# Nanobody designs against a RidA family protein

The target was a RidA family protein from Alphaproteobacteria.

Target sequence: MSHRLNINPPSLWPSRGYPMHHAVVEPEGRRVHLTGQVAWDAQGRVIGADDAEAQTHAALDNIERILAALGGTLDDVVSLTTFFTHDGDRQAISRARQARLKPDFGPAATGVRVAGLWSPDLLVELTAIAVIPPERFKTP

Starting nanobody, numbered sequentially along the chain: QVQLQESGGGLVQPGGSLRLSCAASGTTEPIENMGWYRQAPGKERELVASIYVVGRTNYAESVEGRFTISRDNVKNTLYLQMNSLKPEDTAMYYCRDFLRGSWGQGTQVTVSS

Predicted complex (target, then binder):
């Protein structure tokens, strides 16, 4: 089976620098469904209070740690859903995602504002699906 | 709060090299999520290089292949090796701790003949 394919028909709206693709045809490999990640450290304390950019980085750190344990990286994320609570945080969240996700590996992406997350000090939650090629996949 | 101090800027000819340092103090925790930004006069501050947990790095297209970000977690110091410098690299360079939201005060890099 082949490599990841990023599909962006020219008749659709352009991503214009956002790290996403209109469709991602996943490569051969092990599919990993990650629990939604928020800006909690290992003790459940909030990282980046009142700072959606910092919270997005912290949530992506947690995703990256999970994937590293399985032999993967953020380049293996094929689908990413972003839940956020405040309209004013969209640019901050976008900056963190653009800093972390490489253009050739942008996932299929959805962003949606919700009324709230697990607790009110959480500003962003990320739900990811990754596919890790068999030659890299491992279990801890 | 973490305090960040940049150093290593200066005047260099086109094609030259500089190595910037950013020393972090005021924390015992490792600096894991760090970036180098630059701001030229009249322009917005832009992210040019970043390094994250487990060592993942990203670069702006304009500097890829020429700049290398690294860190020393024992010294809590972030580095930017800048090679093949061009006049358009002239800017004030800042380091940032993404998780703490902290910025350094900046170090000037000037590339001119």
């Amino acid at each position: 089976m082949s490599h990841r394919l990023n599909i962006n028909p020219p008749s659709l709206w352009p991503s214009r620098g956002y790290p996403m693709h209109h469709a991602v045809v996943e490569p051969e490999g092990r599919r990993v469904h990650l629990t939604g990640q928020v800006a909690w450290d290992a003790q459940g304390r909030v990282i980046g209070a009142d700072d959606a950019e910092a919270q997005t980085h912290a949530a992506l750190d947690n995703i990256e740690r999970i994937l590293a344990a399985l032999g993967g990286t953020l380049d293996d994320v094929v689908s990413l859903t972003t839940f956020f609570t405040h309209d004013g945080d969209r640019q901050a969240i976008s900056r963190a995602r653009q800093a972390r996700l490489k253009p050739d590996f942008g996932p299929a992406a959805t962003g949606v504002r919700v009324a709230g997350l697990w607790s009110p000090d959480l500003l962003v939650e990320l739900t990811a699906i990754a596919v890790i090629p068999p030659e890299r996949f491992k279990t801890p | 709060q973490v305090q960040l101090q940049e150093s290593g800027g200066g005047l260099v000819q086109p094609g030259g090299s500089l190595r910037l340092s950013c020393a972090a103090s005021g924390t015992t925790e490792p600096i894991e999520n760090m970036g180098w930004y630059r701001q030229a006069p009249g322009k917005e501050r832009e992210l040019v290089a970043s390094i994250y947990v487990v060592g993942r790095t990203n670069y702006a297209e304009s500097v890829e292949g020429r700049f290398t970000i690294s860190r020393d977690n024992v010294k809590n110091t972030l580095y930017l090796q800048m090679n093949s410098l061009k006049p358009e690299d002239t800017a004030m360079y800042y380091c940032r701790d993404f998780l703490r939201g902290s910025w350094g005060q900046g170090t000037q890099v000037t590339v001119s003949s």

All structures and outcomes here came from computation, so they reflect predicted interface quality and not measured affinity.

## CDR2 and CDR3 around target His57, Ala99 and Arg100

The first design introduced Tyr52Glu into CDR2 of the starting nanobody, the initial reference. The tyrosine lay against target His57, Ala99 and Arg100 and hydrogen-bonded to the Ala99 backbone. Predicted affinity was far lower. The glutamate formed a salt bridge with Arg100, but it gave up His57 and Ala99 and sat against the like-charged target Glu64. Neighboring CDR2 residues also lost contacts, so the salt bridge probably could not repay the repulsion and the missing ring.

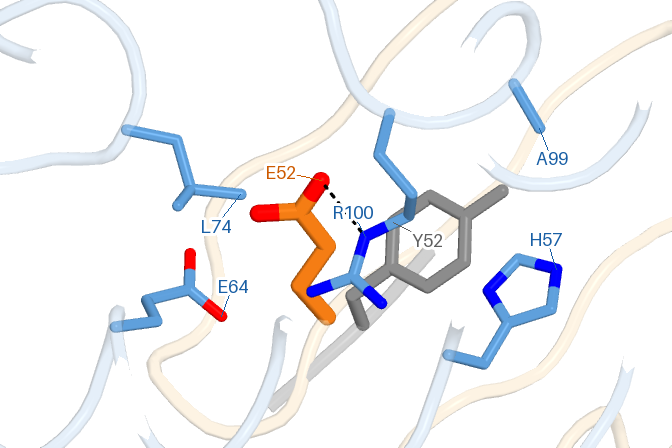
Tyr52Glu, with the old side chain in gray, the new one in orange, and target His57, Glu64, Leu74, Ala99 and Arg100 in blue. Here and below, any dashes link polar atoms that lie close in one sampled model; the text counts only contacts that most of the models share.

Tyr52Met replaced the same ring and its backbone hydrogen bond with a flexible, nonpolar chain. This design scored far below the reference. The complex could not be modelled reliably, but the result suggested that hydrophobicity alone was insufficient here.

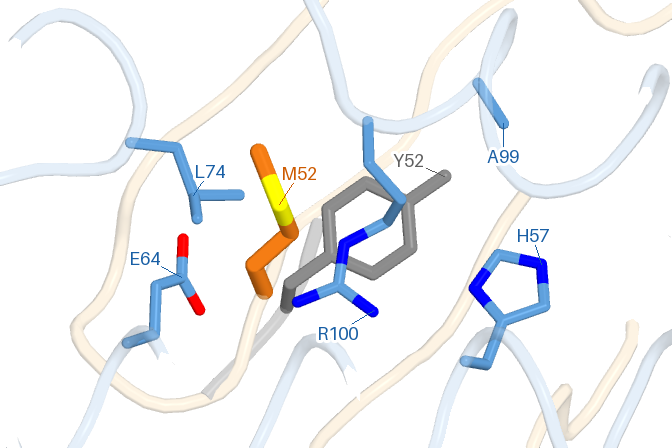
Tyr52Met beside target His57, Glu64, Leu74, Ala99 and Arg100.

In CDR3, Leu99Phe enlarged a side chain that nestled against target Ile47, His57 and Ala58. The mutation was predicted to impair binding severely. No dependable binding arrangement emerged, and a poor fit of the rigid ring was only a possible cause.

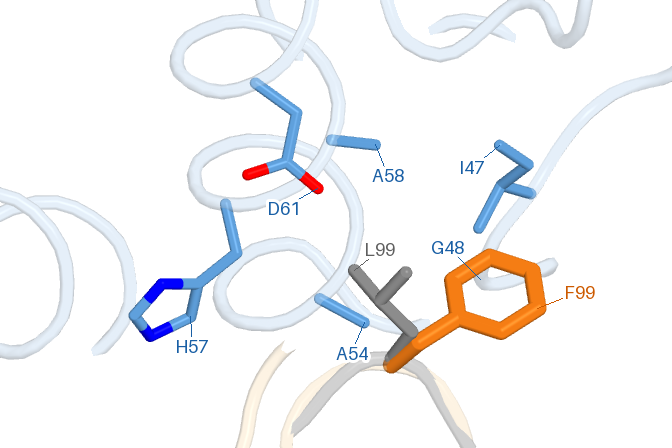
Leu99Phe laid onto the reference pose, with target Ile47, Gly48, Ala54, His57, Ala58 and Asp61.

Asn58Asp altered a CDR2 residue that hydrogen-bonded to the backbone of target Ala99 and Arg100 and touched Lys102. It ranked far worse, and the nanobody's placement became uncertain. Aspartate may have put a negative charge against backbone carbonyl oxygens, to which it cannot donate a hydrogen bond as asparagine can.

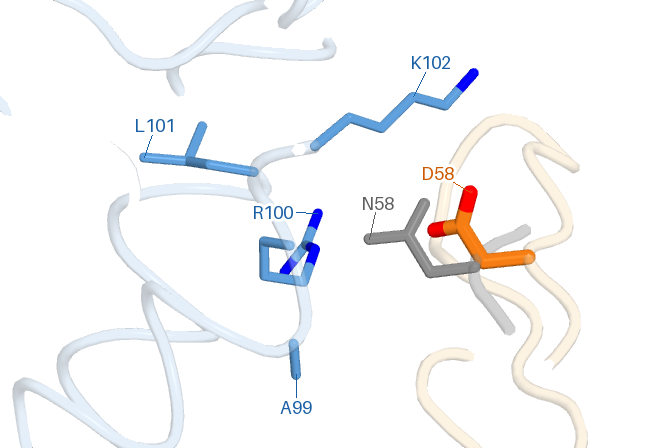
Asn58Asp near target Ala99, Arg100, Leu101 and Lys102.

Tyr52Thr put a small polar residue in place of the ring that spanned target His57, Ala99 and Arg100. It was predicted to be strongly deleterious. Threonine touched Arg100 and hydrogen-bonded to target Glu64, while binder Val53 lost its contact with Glu64. The short side chain apparently could not reach His57 or Ala99.

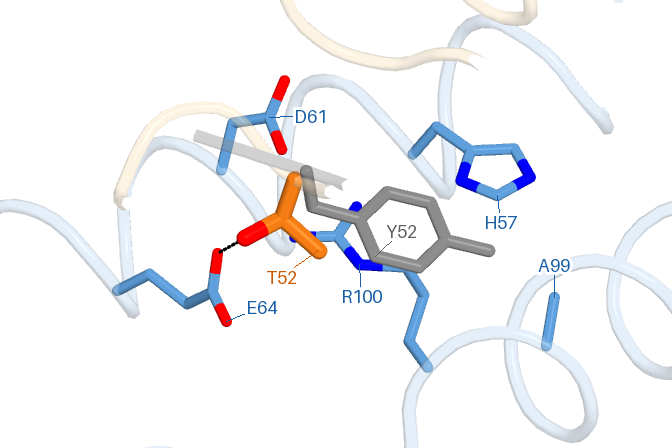
Tyr52Thr with target His57, Asp61, Glu64, Ala99 and Arg100.

Asn58Val made a nonpolar substitution where asparagine had bonded to the target backbone at Ala99 and Arg100 and brushed Lys102. Predicted affinity was higher, and this design became the reference. Valine rested against Arg100 and Lys102, while the asparagine's hydrogen bonds disappeared, as did the contact between binder Val53 and target Glu64. Arginine and lysine have long hydrocarbon stems, which may suit a small neutral partner that is cheaper to remove from water than an amide or carboxylate.

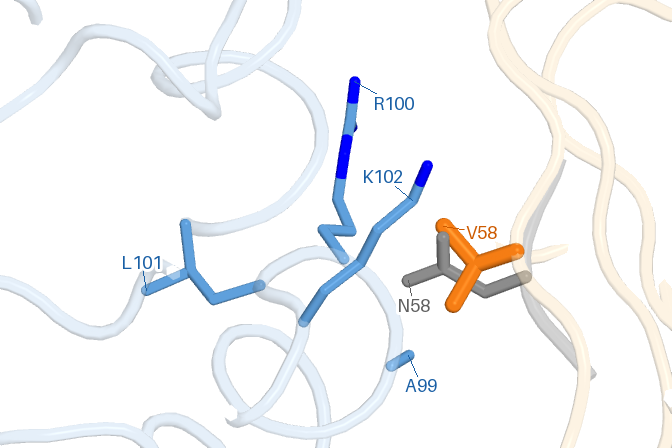
Asn58Val near target Ala99, Arg100, Leu101 and Lys102.

## CDR1 and CDR2 along the target's Asp61–Arg65 helix

Glu32Ile changed a CDR1 residue that formed a salt bridge with target Arg65. The mutation was predicted to be neutral and was not carried forward. Isoleucine made no consistent contact with the target, although binder Val53 regained Glu64. Either the salt bridge contributed little, as is common for solvent-exposed ones, or the restored contact offset its loss.

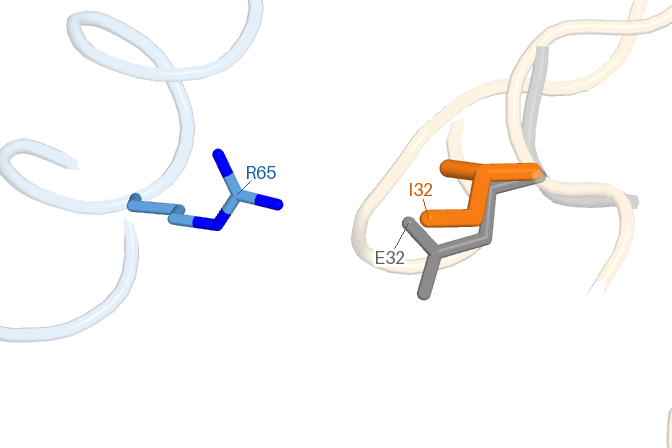
Glu32Ile opposite target Arg65.

Val53Tyr placed a large aromatic residue in CDR2, where valine sat against target Asp61 and Arg65. The design scored far below the reference. Its geometry was too uncertain to interpret, though a site so close to the helix may have had no room for a ring.

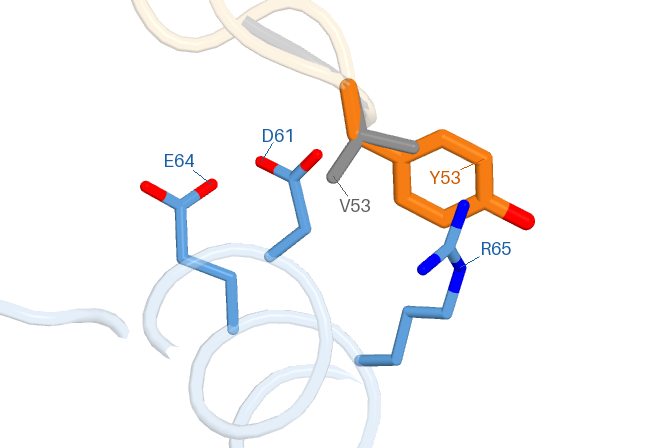
Val53Tyr laid onto the reference pose, with target Asp61, Glu64 and Arg65.

Asn33Arg put a positive charge in CDR1, at the residue that hydrogen-bonded to target Asp61. Predicted affinity was much lower, and no trustworthy complex was obtained. Although the charge complemented Asp61, arginine was perhaps too long for a gap that asparagine already bridged.

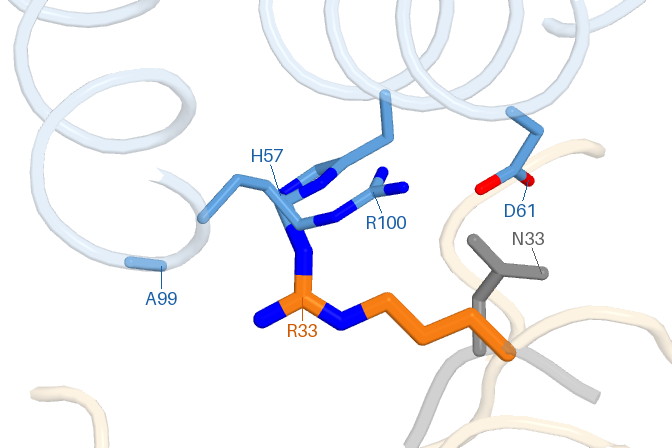
Asn33Arg among target His57, Asp61, Ala99 and Arg100.

## CDR2 at target Asp75 and Arg100

Tyr52Leu tested a branched aliphatic side chain. In the Val58 reference, the tyrosine touched target His57 and Arg100 and still bonded to the Ala99 backbone. The design ranked worse, by a smaller margin than the earlier substitutions here, although those had faced a different reference. Leucine kept only the Arg100 contact. Like glutamate, methionine and threonine, it lacked the ring and distant hydroxyl that probably let tyrosine link His57 to the Ala99 backbone.

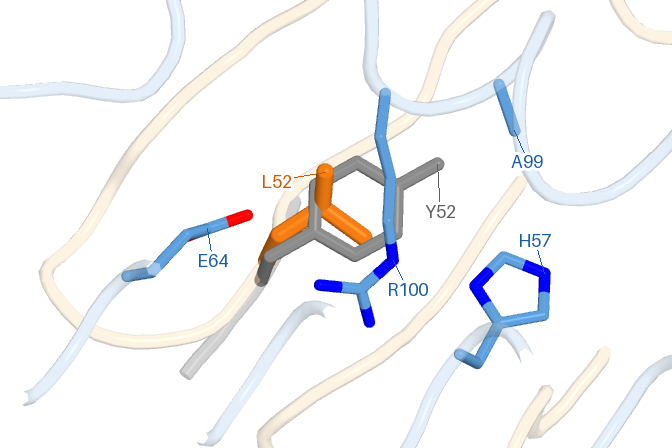
Tyr52Leu with target His57, Glu64, Ala99 and Arg100.

Arg56Asp reversed a charge in CDR2. The arginine formed a salt bridge with target Asp75, hydrogen-bonded to the Arg100 backbone and lay along Glu64 and Leu74, though it also came near the positive Lys102. The mutation was predicted to impair binding greatly, and it left the pose unresolved. Aspartate was presumably too short to keep these interactions, and repulsion from Glu64 and Asp75 may have outweighed any attraction to Lys102.

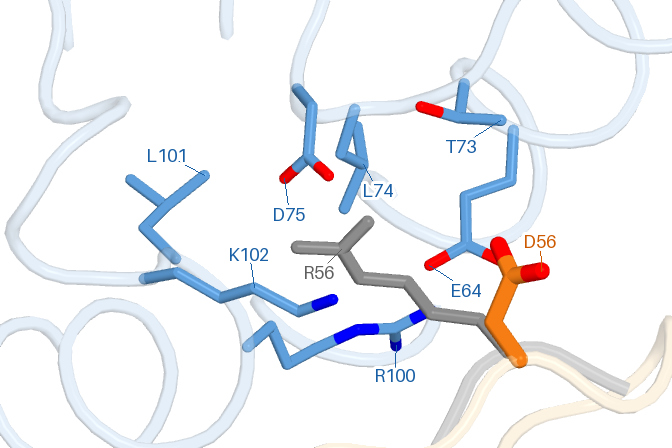
Arg56Asp laid onto the reference pose, with target Glu64, Thr73, Leu74, Asp75, Arg100, Leu101 and Lys102.

## CDR3 and CDR1 around target Ile47, His57 and Asp61

Leu99Phe was next made in the Val58 background, where the leucine still met target Ile47, His57 and Ala58. It scored far below the reference, again without a reliable model of the complex. The change in CDR2 had evidently not made the ring any easier to accommodate.

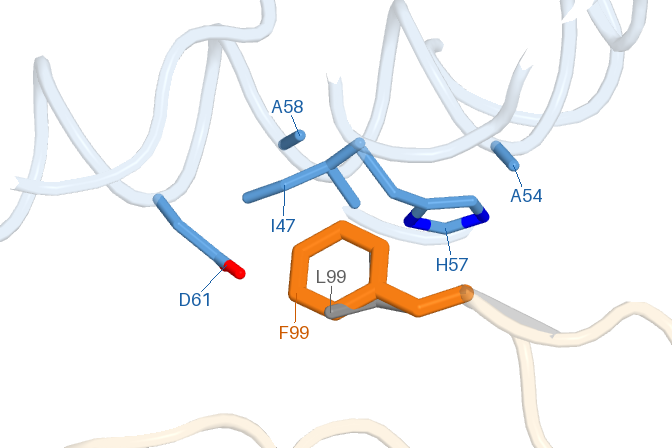
Leu99Phe laid onto the reference pose, with target Ile47, Ala54, His57, Ala58 and Asp61.

Leu99Asp swapped the same leucine, with its contacts to target Ile47, His57 and Ala58, for a short acidic residue. This was predicted to be highly deleterious. The binding mode was unclear, but burying a carboxylate against a largely nonpolar patch would be expected to be costly.

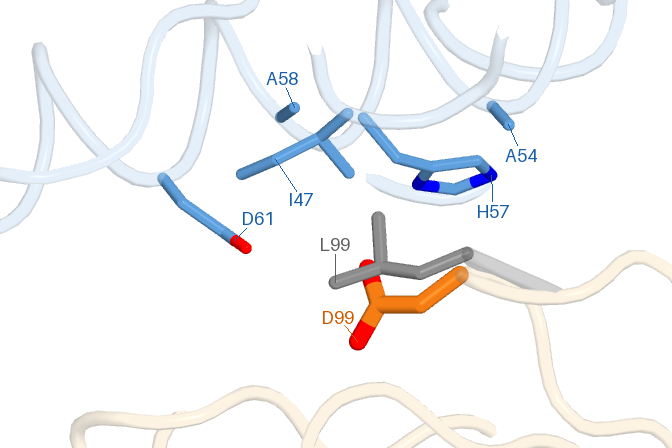
Leu99Asp laid onto the reference pose, with target Ile47, Ala54, His57, Ala58 and Asp61.

Asn33Thr exchanged the CDR1 amide that hydrogen-bonded to target Asp61 for a branched side chain with a hydroxyl. It was predicted to improve binding, and the design, now carrying Thr33 and Val58, became the reference. Threonine kept the hydrogen bond and also fitted closely against His57 and Asp61, while binder Val54 gained a contact with target Ala68. Together with the arginine result, this suggested that the site favored a compact hydrogen-bond donor.

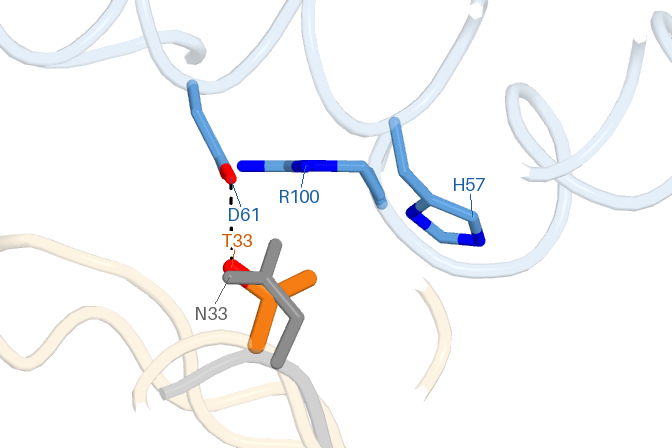
Asn33Thr with target His57, Asp61 and Arg100.

Gly101Ile added a side chain to CDR3 where glycine only grazed target Asp51. The design scored about level with the reference, so the glycine stayed. Isoleucine reached both Asp51 and target Ala54, and the contacts alone did not explain why this brought no gain.

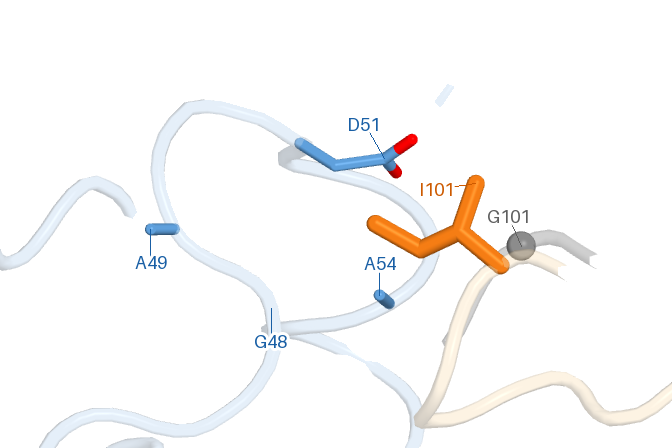
Gly101Ile near target Gly48, Ala49, Asp51 and Ala54.

Leu99Phe was then introduced alongside Thr33 and Val58, with the leucine still seated against target Ile47, His57 and Ala58. Predicted affinity was far lower. This time the complex could be interpreted: phenylalanine touched the same target residues, but binder Thr33 no longer fitted closely against Asp61. The bulkier ring may have nudged the nanobody out of position, a shape mismatch that would also fit the earlier phenylalanine results.

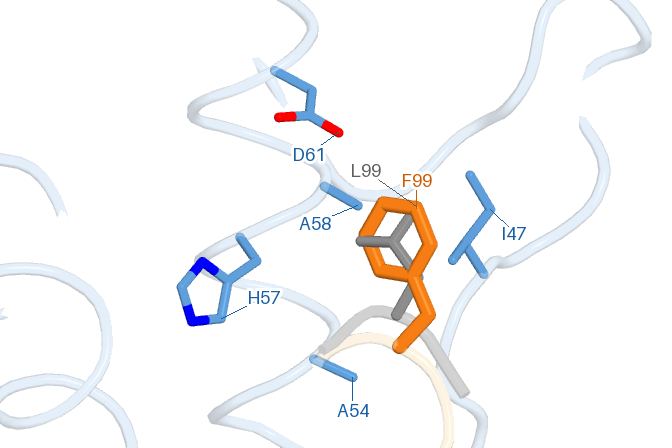
Leu99Phe with target Ile47, Ala54, His57, Ala58 and Asp61.

Phe98Ser removed the neighboring CDR3 ring, which lay against target His57. The design ranked far worse than the reference. Serine still touched His57 and binder Val53 regained target Glu64, but binder Thr33 lost its snug contact with Asp61. Serine probably covered much less of the histidine, and the ring may also have supported the adjacent CDR1.

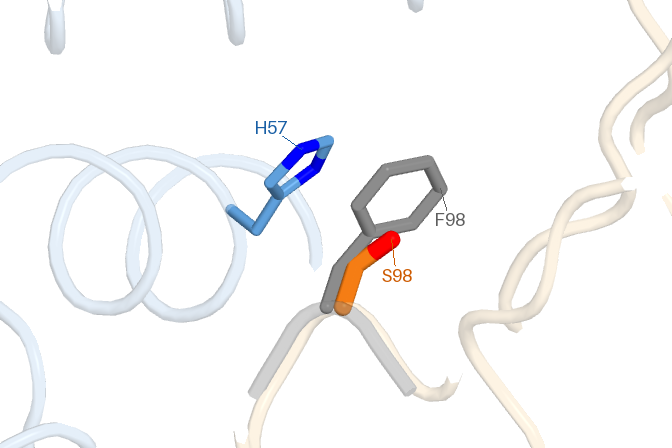
Phe98Ser beside target His57.

## The interface as a whole

The best design combined Asn33Thr and Asn58Val. It ranked far better than the starting nanobody, and its interface was predicted with confidence.

Final sequence: QVQLQESGGGLVQPGGSLRLSCAASGTTEPIETMGWYRQAPGKERELVASIYVVGRTVYAESVEGRFTISRDNVKNTLYLQMNSLKPEDTAMYYCRDFLRGSWGQGTQVTVSS

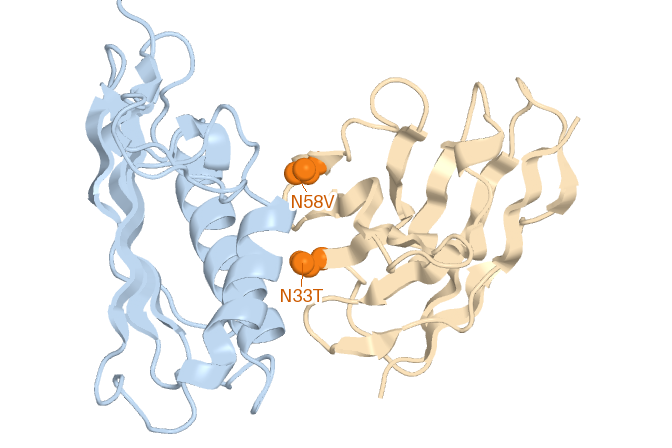
The final complex, with the target in pale blue, the nanobody in pale orange and the side chains that differ from the start as orange spheres.

The predictions favored a binder that surrounded target His57 with well-fitted side chains. Binder position 52 preferred tyrosine, which also reached target Arg100 and the Ala99 backbone. Position 98 preferred phenylalanine to serine, and position 99 preferred leucine against target Ile47, His57 and Ala58. Position 33 did best with a compact hydrogen-bond donor, threonine, facing target Asp61.

In the rest of CDR2, the models favored a small side chain at 53, a long positive one at 56 to pair with target Asp75, and a small nonpolar one at 58 against target Arg100 and Lys102. Binder Glu32 and Gly101 each tolerated isoleucine without gain. The salt bridge from binder Arg96 to target Glu53 and the contact from framework Leu47 to target Ala99 persisted but were not tested.

The predictions argued against acidic residues at binder positions 52, 56, 58 and 99, extra bulk at 33, 53 and 99, and removal of the rings at 52 and 98. Close fit with compact, uncharged side chains was favored over introducing a charge to match a nearby target residue.